# Nanobody mutations against the rhodanese domain of CEP41 B

The target was the rhodanese domain of centrosomal protein of 41 kDa B from *Xenopus laevis*.

Target sequence: EDCPFLLLDVRDRDSYDQCHIVGARNYPTAMLSRTMNPFTSEILEYRNAHGKIIILYDEDERIASQAATTMCERGFENLFMLSGGLKVISQKFPQGLT

Starting nanobody, numbered sequentially along the chain: QVQLVESGGGLVQAGGSLRLSCAASGSNLSNDPMGWYRQAPGKERELVAAIISILGITYYADSVKGRFTISRDNAKNTVYLQMNSLKPEDTAVYYCAAYRGFRPADYWGQGTQVTVSS

The two are predicted to dock like this:
Amino acid sequence: EDCPFLLLDVRDRDSYDQCHIVGARNYPTAMLSRTMNPFTSEILEYRNAHGKIIILYDEDERIASQAATTMCERGFENLFMLSGGLKVISQKFPQGLT
Amino acid sequence: QVQLVESGGGLVQAGGSLRLSCAASGSNLSNDPMGWYRQAPGKERELVAAIISILGITYYADSVKGRFTISRDNAKNTVYLQMNSLKPEDTAVYYCAAYRGFRPADYWGQGTQVTVSS
């Protein structure tokens, strides 16, 4: 049974490598901007799949909101954004970061 | 080694309530998603609700939205499923599961029977 949540960190690779939410995948906006194959196989498996949701986050919501808009325009209906981004999580749950 | 133990099942009249518990031991799962599944006789197991407690994110199947609430007590390392307004079609064995690192569920409880009579 696949996890119902796919958590995507849309910051660049250097930011992700420095610190990210445990279990998040890195999906930087440079990948989303590609003309060919912008979505990974895992993202496509979760796209509008029954019982699954995709959660985007960045540092504060700015980049994540742009990415969510783009993905929604591409037909994703099960997208959610982490309110307050990593700034909020790092204050409330530092043990959830790696 | 992670162990999950469900409790709180039983027989209840339609319209009644039950609260299921899933106690985790052997590892801290506070950062991992946890889910409740159910399986009625002759049917496939279905996801009922799931939670990422550190992010405050929950998921509910359409059939239980507004009636069921998933929550977690971090101090007790326990996940709960509050089931209100129960219907006969909610009758099933309920299982909890853990998704370590957001990977496919690799730990399951033994299940607890919920029977809703009309």

All structures and effects reported here were computed from predicted models of the interface, not measured.

## Y to Q at position 59 and Y to W at position 99

Predicted affinity rose relative to the starting design, and this variant became the baseline. In CDR3, Y99 had packed against target D2, C3 and P4. W99 still met C3 and P4 and added hydrogen bonds to the target backbone at E1 and D2. In CDR2, Q59 kept the tyrosine's contacts with target F5 and I53 but lost G51. The new hydrogen bonds were a plausible source of the gain, although neither mutation was tested alone.

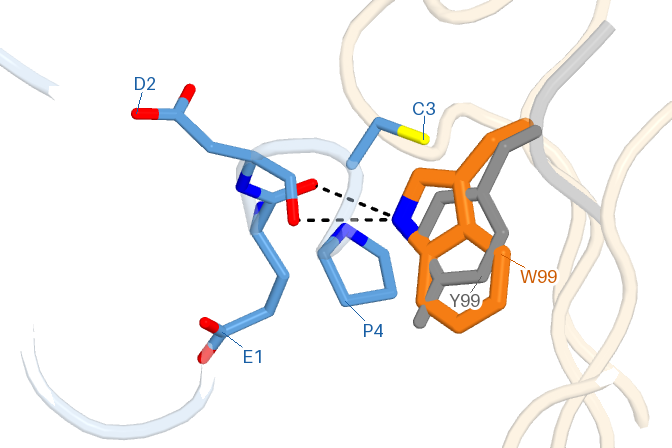
Y to W at position 99 beside target E1, D2, C3 and P4, with the old side chain gray, the new one orange and target residues blue. Here and below, any dashes link polar atoms that lie close in one sampled model; the text goes by what most predictions agree on, which may be fewer bonds.

## P to W at position 33 and I to Y at position 54

The calculation strongly disfavored this pair and found no reliable binding geometry. P33 in CDR1 had rested on target C3 and F5, and I54 in CDR2 on target F93. The large aromatic replacements may have crowded these sites.

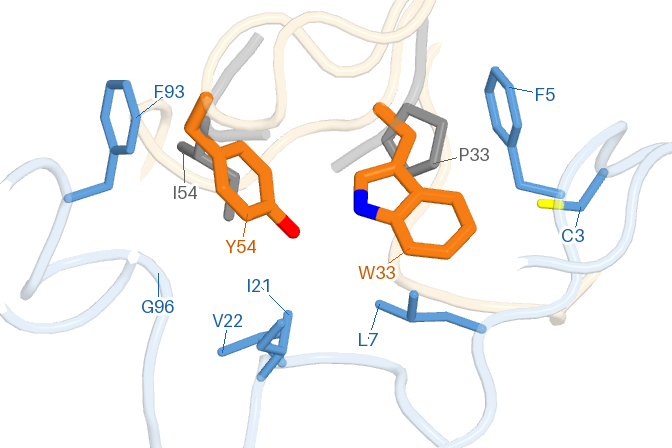
P to W at position 33 and I to Y at position 54, near target C3, F5 and F93.

## I to M at position 51 and F to L at position 102

Predicted affinity fell sharply. In CDR3, F102 had covered target C3, F5, L7 and G23, whereas L102 no longer reached F5. Binder P104 also lost its packing on target D2. Position 51 in CDR2 only grazed target F5 with either residue. The loss of aromatic packing probably mattered, though M51 may have contributed.

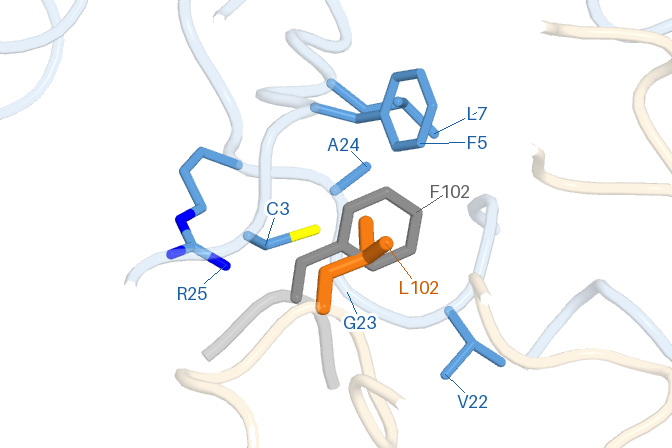
F to L at position 102, near target C3, F5, L7 and G23.

## I to W at position 51 and I to V at position 57

This variant ranked far worse, and its placement on the target was uncertain. Binder I57 had packed on target F5 and I55, while I51 had made little contact. Tryptophan, much the larger change, may have distorted CDR2.

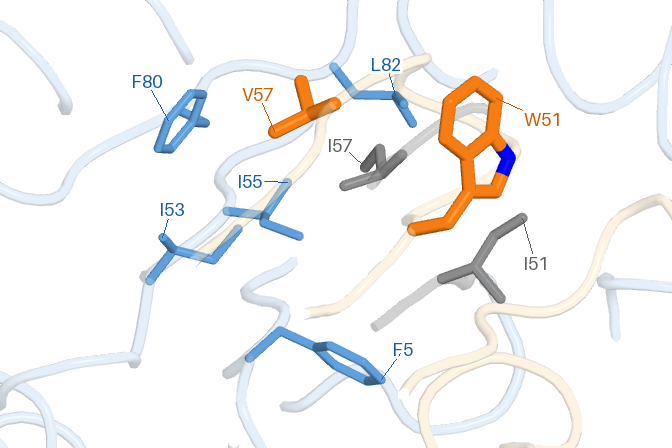
I to W at position 51 and I to V at position 57, near target F5, I53 and I55.

## I to Y at position 52 and S to H at position 53

These CDR2 mutations were predicted to diminish binding. Y52 packed on target F5 as isoleucine had, but H53 made no stable contact where serine had brushed target F93. Binder I54 also lost F93, suggesting that the loop had adjusted unfavorably to the larger residues.

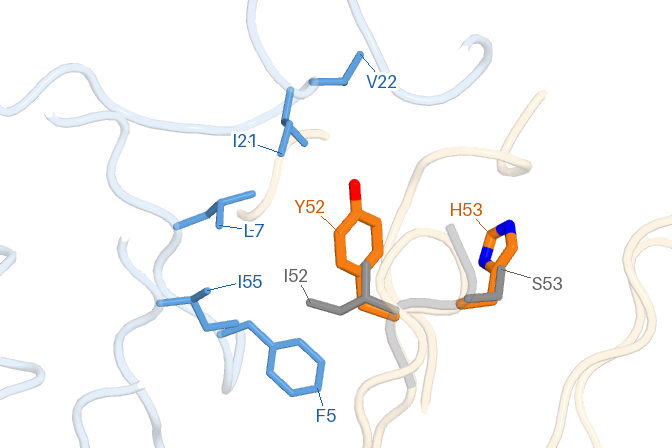
I to Y at position 52 and S to H at position 53, near target F5, L7 and I21.

## G to S at position 101 and A to E at position 105

The calculation disfavored this CDR3 pair. S101, like glycine, stayed at the fringe of target G23 and R25. E105 lost the main-chain hydrogen bond between alanine and target E1, and binder W99 lost its bond to target D2. An added negative charge may have been poorly suited to this acidic end of the target.

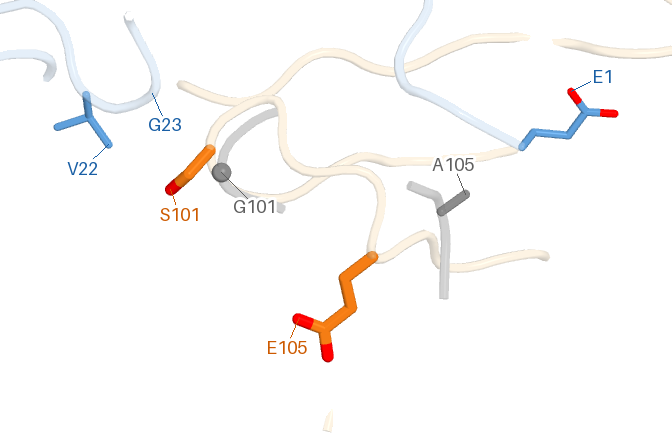
G to S at position 101 and A to E at position 105, near target E1, V22 and G23.

## I to A at position 57 and R to V at position 103

Predicted affinity dropped steeply, and the complex could not be modelled with confidence. Alanine was probably too short to replace the packing of binder I57 on target F5 and I55. R103 in CDR3 had only skimmed target C3, but an effect of valine on the loop could not be excluded.

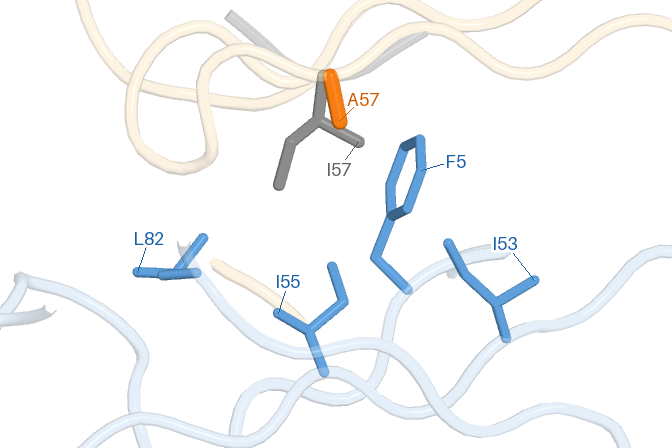
I to A at position 57, laid onto the earlier design's pose near target F5, I53 and I55.

## N to Q at position 31 and F to S at position 102

This pair was expected to reduce affinity greatly. The small, polar S102 kept none of phenylalanine's contacts, probably leaving the hydrophobic patch around target F5 and L7 poorly covered. In CDR1, Q31 exchanged asparagine's hydrogen bond to the target Q95 backbone for packing on Q95 and G96. A new salt bridge from binder R103 to target E45 did not compensate.

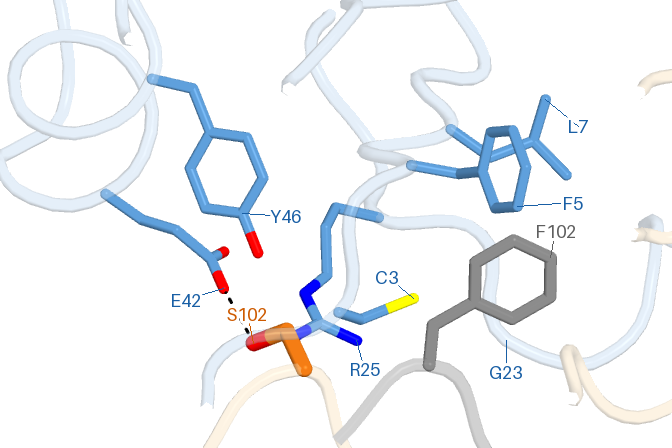
F to S at position 102, near target C3, F5, L7 and G23.

## A to R at position 105

This single mutation ranked worse than the baseline. R105 lost the main-chain hydrogen bond to target E1 and formed no salt bridge in its place. Since glutamate had also lost that bond, side-chain size seemed a likelier problem than the sign of the charge.

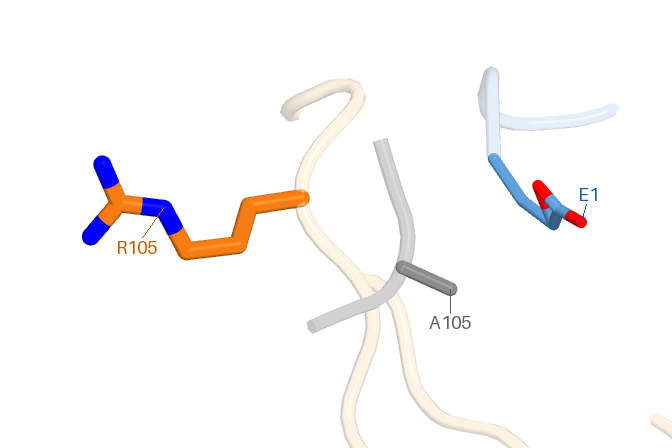
A to R at position 105, beside target E1.

## A to G at position 105

Predicted affinity fell. G105 preserved the main-chain hydrogen bond to target E1, while binder framework residue L47 moved from target P4 to G51. The contacts offered no clear explanation, although glycine may have made CDR3 too flexible.

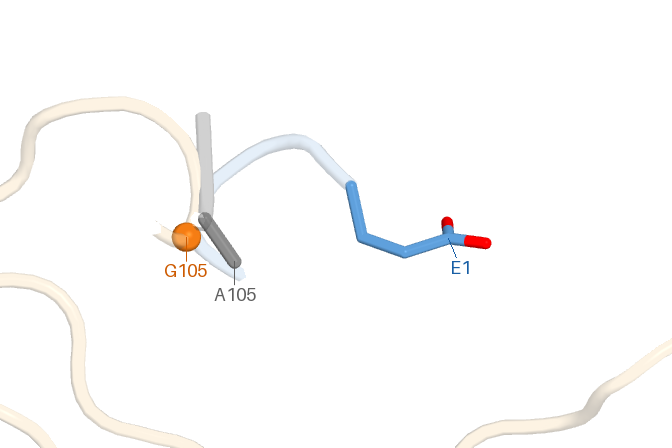
A to G at position 105, beside target E1.

## F to W at position 102

The calculation disfavored tryptophan here. W102 packed on target C3, F5, L7 and G23 just as phenylalanine had, so the contacts did not account for the result. The fused rings may have fitted the patch less well.

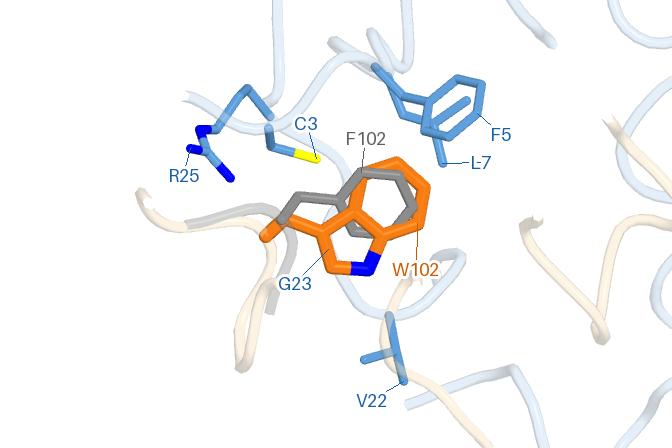
F to W at position 102, near target C3, F5, L7 and G23.

## F to Y at position 102

Tyrosine was predicted to boost binding and was carried into the baseline. Y102 retained the packing on target C3, F5, L7 and G23, and its backbone gained a hydrogen bond to target R25, although binder P104 lost its packing on target D2. The patch appeared to suit a single six-membered ring, with room for a hydroxyl.

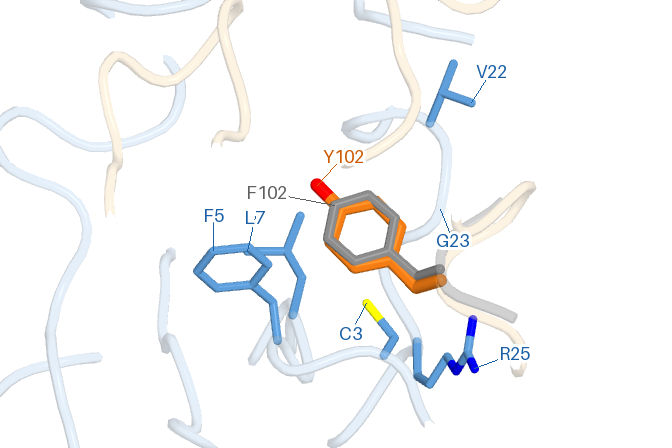
F to Y at position 102, near target C3, F5, L7, G23 and R25.

## I to L at position 51 and I to L at position 52

This variant ranked far below the baseline. As before, binder position 52 packed on target F5 and position 51 hardly met it, leaving the decline unexplained by contacts. Isoleucine's branching close to the backbone favors extended strands, so leucine may have supported CDR2 less well.

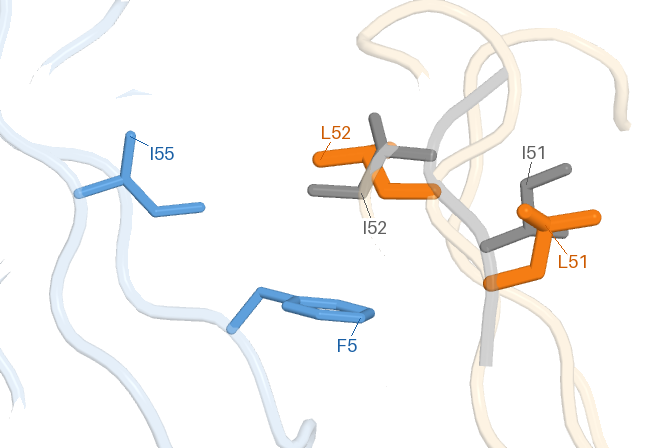
I to L at positions 51 and 52, near target F5 and I55.

## A to L at position 50

Predicted affinity fell markedly. A50 in CDR2 had sat against target F5, but L50 met target P4 and I53 instead, and the nanobody shifted. Binder N31 moved its hydrogen bond from the target backbone at Q95 to K92, while binder P33 and Y37 lost their packing on target C3 and E1, respectively. Leucine was apparently too large for the original fit.

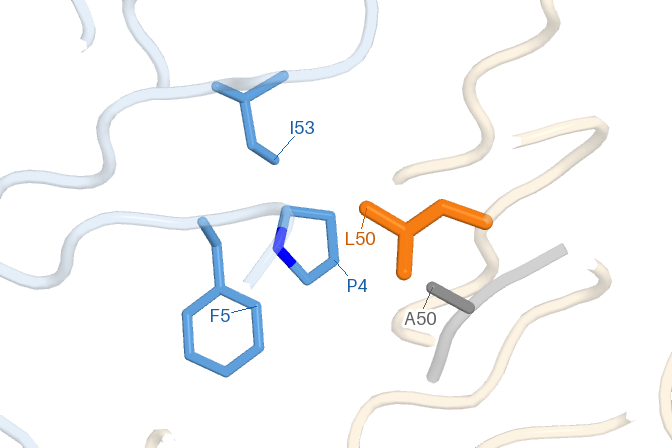
A to L at position 50, near target P4, F5 and I53.

## P to E at position 33 and P to V at position 104

These mutations were strongly disfavored, and no dependable pose emerged. Glutamate introduced a charge where binder P33 had packed on nonpolar target C3 and F5. P104 had only lightly contacted target E1, D2 and C3, but removing either proline could have loosened its loop.

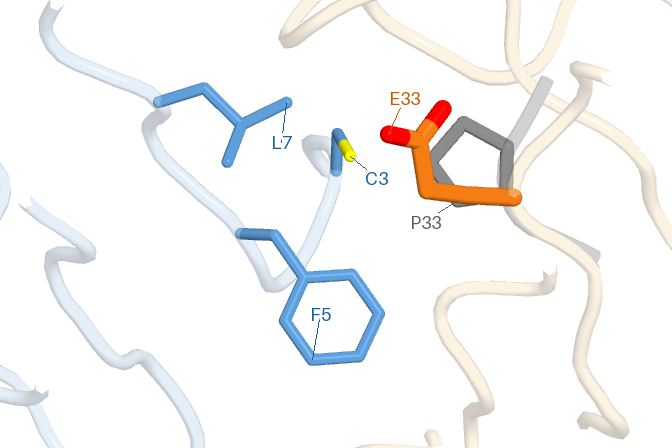
P to E at position 33, near target C3, F5 and L7.

## L to F at position 55 and Y to E at position 102

The variant ranked far worse and lacked a convincing docked structure. L55 in CDR2 had nestled against target L7, L82 and I89, where phenylalanine may have been too bulky. E102 replaced an aromatic ring with a carboxylate, a likely mismatch for target F5 and L7.

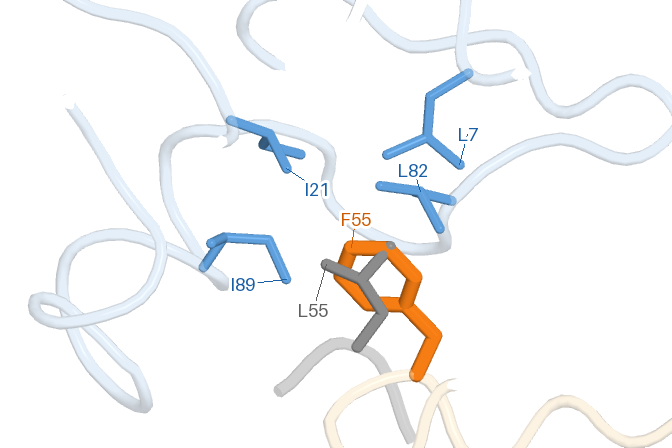
L to F at position 55, near target L7, I21, L82 and I89.

## N to Y at position 31 and R to H at position 103

This pair was expected to reduce affinity. Y31 packed on target Q95 and G96 but gave up asparagine's contact with target V22 and its hydrogen bond to the Q95 backbone. H103 remained peripheral, as arginine had been. Glutamine at position 31 had lost the same bond, suggesting that asparagine's short amide suited it best.

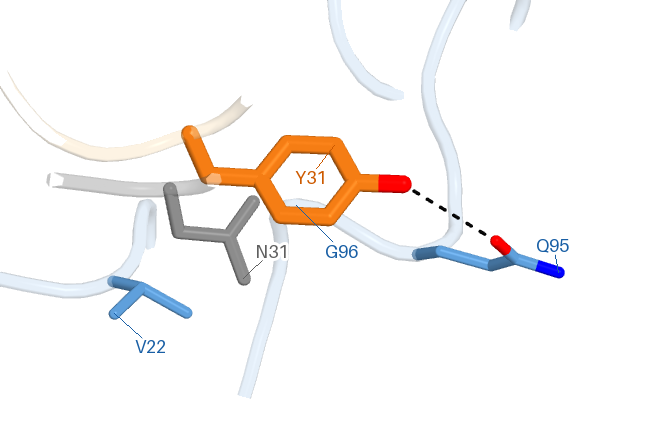
N to Y at position 31, near target V22, Q95 and G96.

## W to F at position 99 and Y to F at position 102

Predicted affinity declined. F99 packed on target D2, C3 and P4 but, lacking a side-chain donor, lost tryptophan's hydrogen bonds to the target backbone. F102 kept both the packing and the backbone bond to target R25, which therefore did not require tyrosine's hydroxyl. Because phenylalanine at 102 had already ranked below tyrosine, both mutations may have contributed.

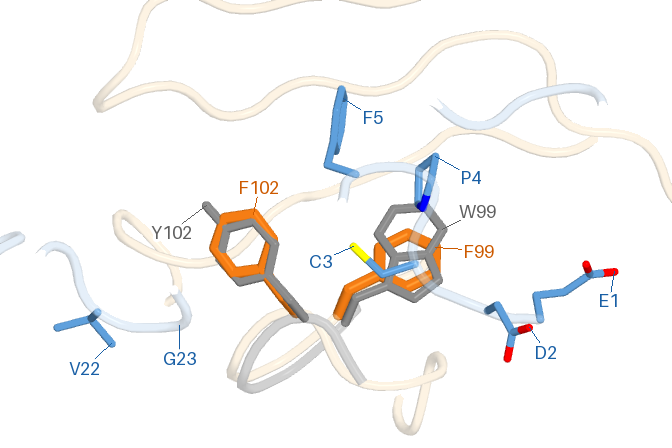
W to F at position 99 and Y to F at position 102, near target E1, D2, C3, P4 and F5.

## S to F at position 53 and I to V at position 57

The calculation favored this pair, which became the baseline. Binder S53 had made no lasting contact, whereas F53 packed on target F93. V57 preserved isoleucine's contacts with target F5 and I55. The added aromatic packing was the likelier source of the gain, though it was not isolated. Valine's acceptability here also pointed to W51 as the problem in their earlier pairing.

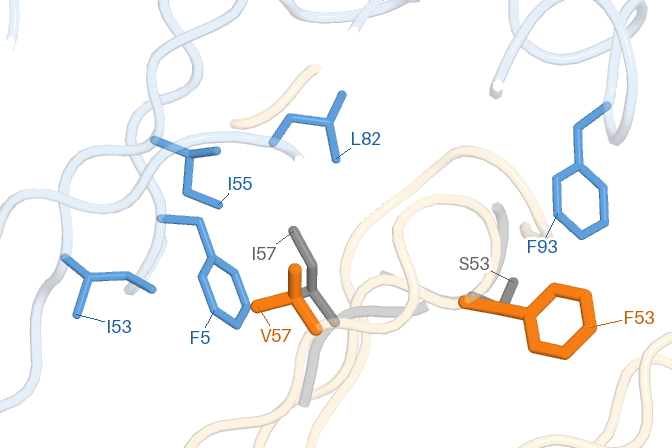
S to F at position 53 and I to V at position 57, near target F5, I55 and F93.

## Final design and target preferences

That variant was the best overall, ranking far above the starting design with a confidently predicted interface. It carried the new residues F53, V57, Q59, W99 and Y102.

Final sequence: QVQLVESGGGLVQAGGSLRLSCAASGSNLSNDPMGWYRQAPGKERELVAAIIFILGVTQYADSVKGRFTISRDNAKNTVYLQMNSLKPEDTAVYYCAAWRGYRPADYWGQGTQVTVSS

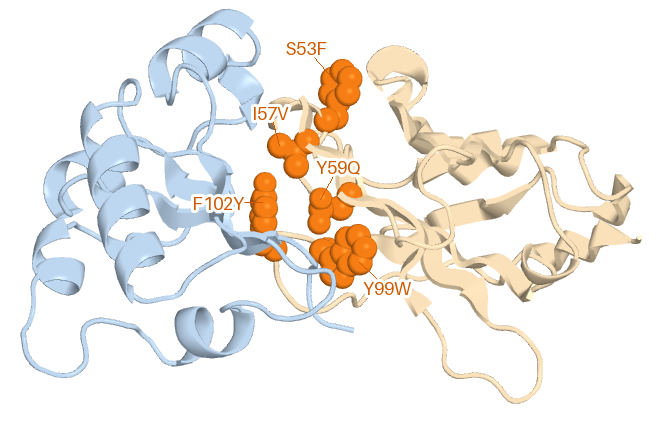
The whole final complex, with the target pale blue, the binder pale orange and side chains that differ from the start as orange spheres.

The predictions favored close, mostly hydrophobic packing around target F5, supplied by binder P33, A50, I52, V57, Q59 and Y102. Position 50 needed to stay small, position 57 accepted isoleucine or valine, and position 102 preferred tyrosine to phenylalanine, and phenylalanine to tryptophan. Binder L55 extended this surface to target L7, L82 and I89, while the hydrophobic F53 and I54 covered target F93.

Polar contacts bordered this core. The favored designs had tryptophan at 99 and alanine at 105 bonding to the target's N-terminal backbone, and asparagine at 31 bonding to the backbone of target Q95. The binder backbone at 101 and 102 engaged target R25. In the framework, R45 formed a salt bridge with target E1, Y37 and W108 packed against it, and L47 met target P4, although these positions were never varied.

The calculations argued against added bulk at position 50 and against long charged residues or glycine at 105. Less directly, because the evidence came from paired mutations, they also disfavored nonaromatic residues at 102 and replacement of binder N31, P33, I51, I52, I54 or L55.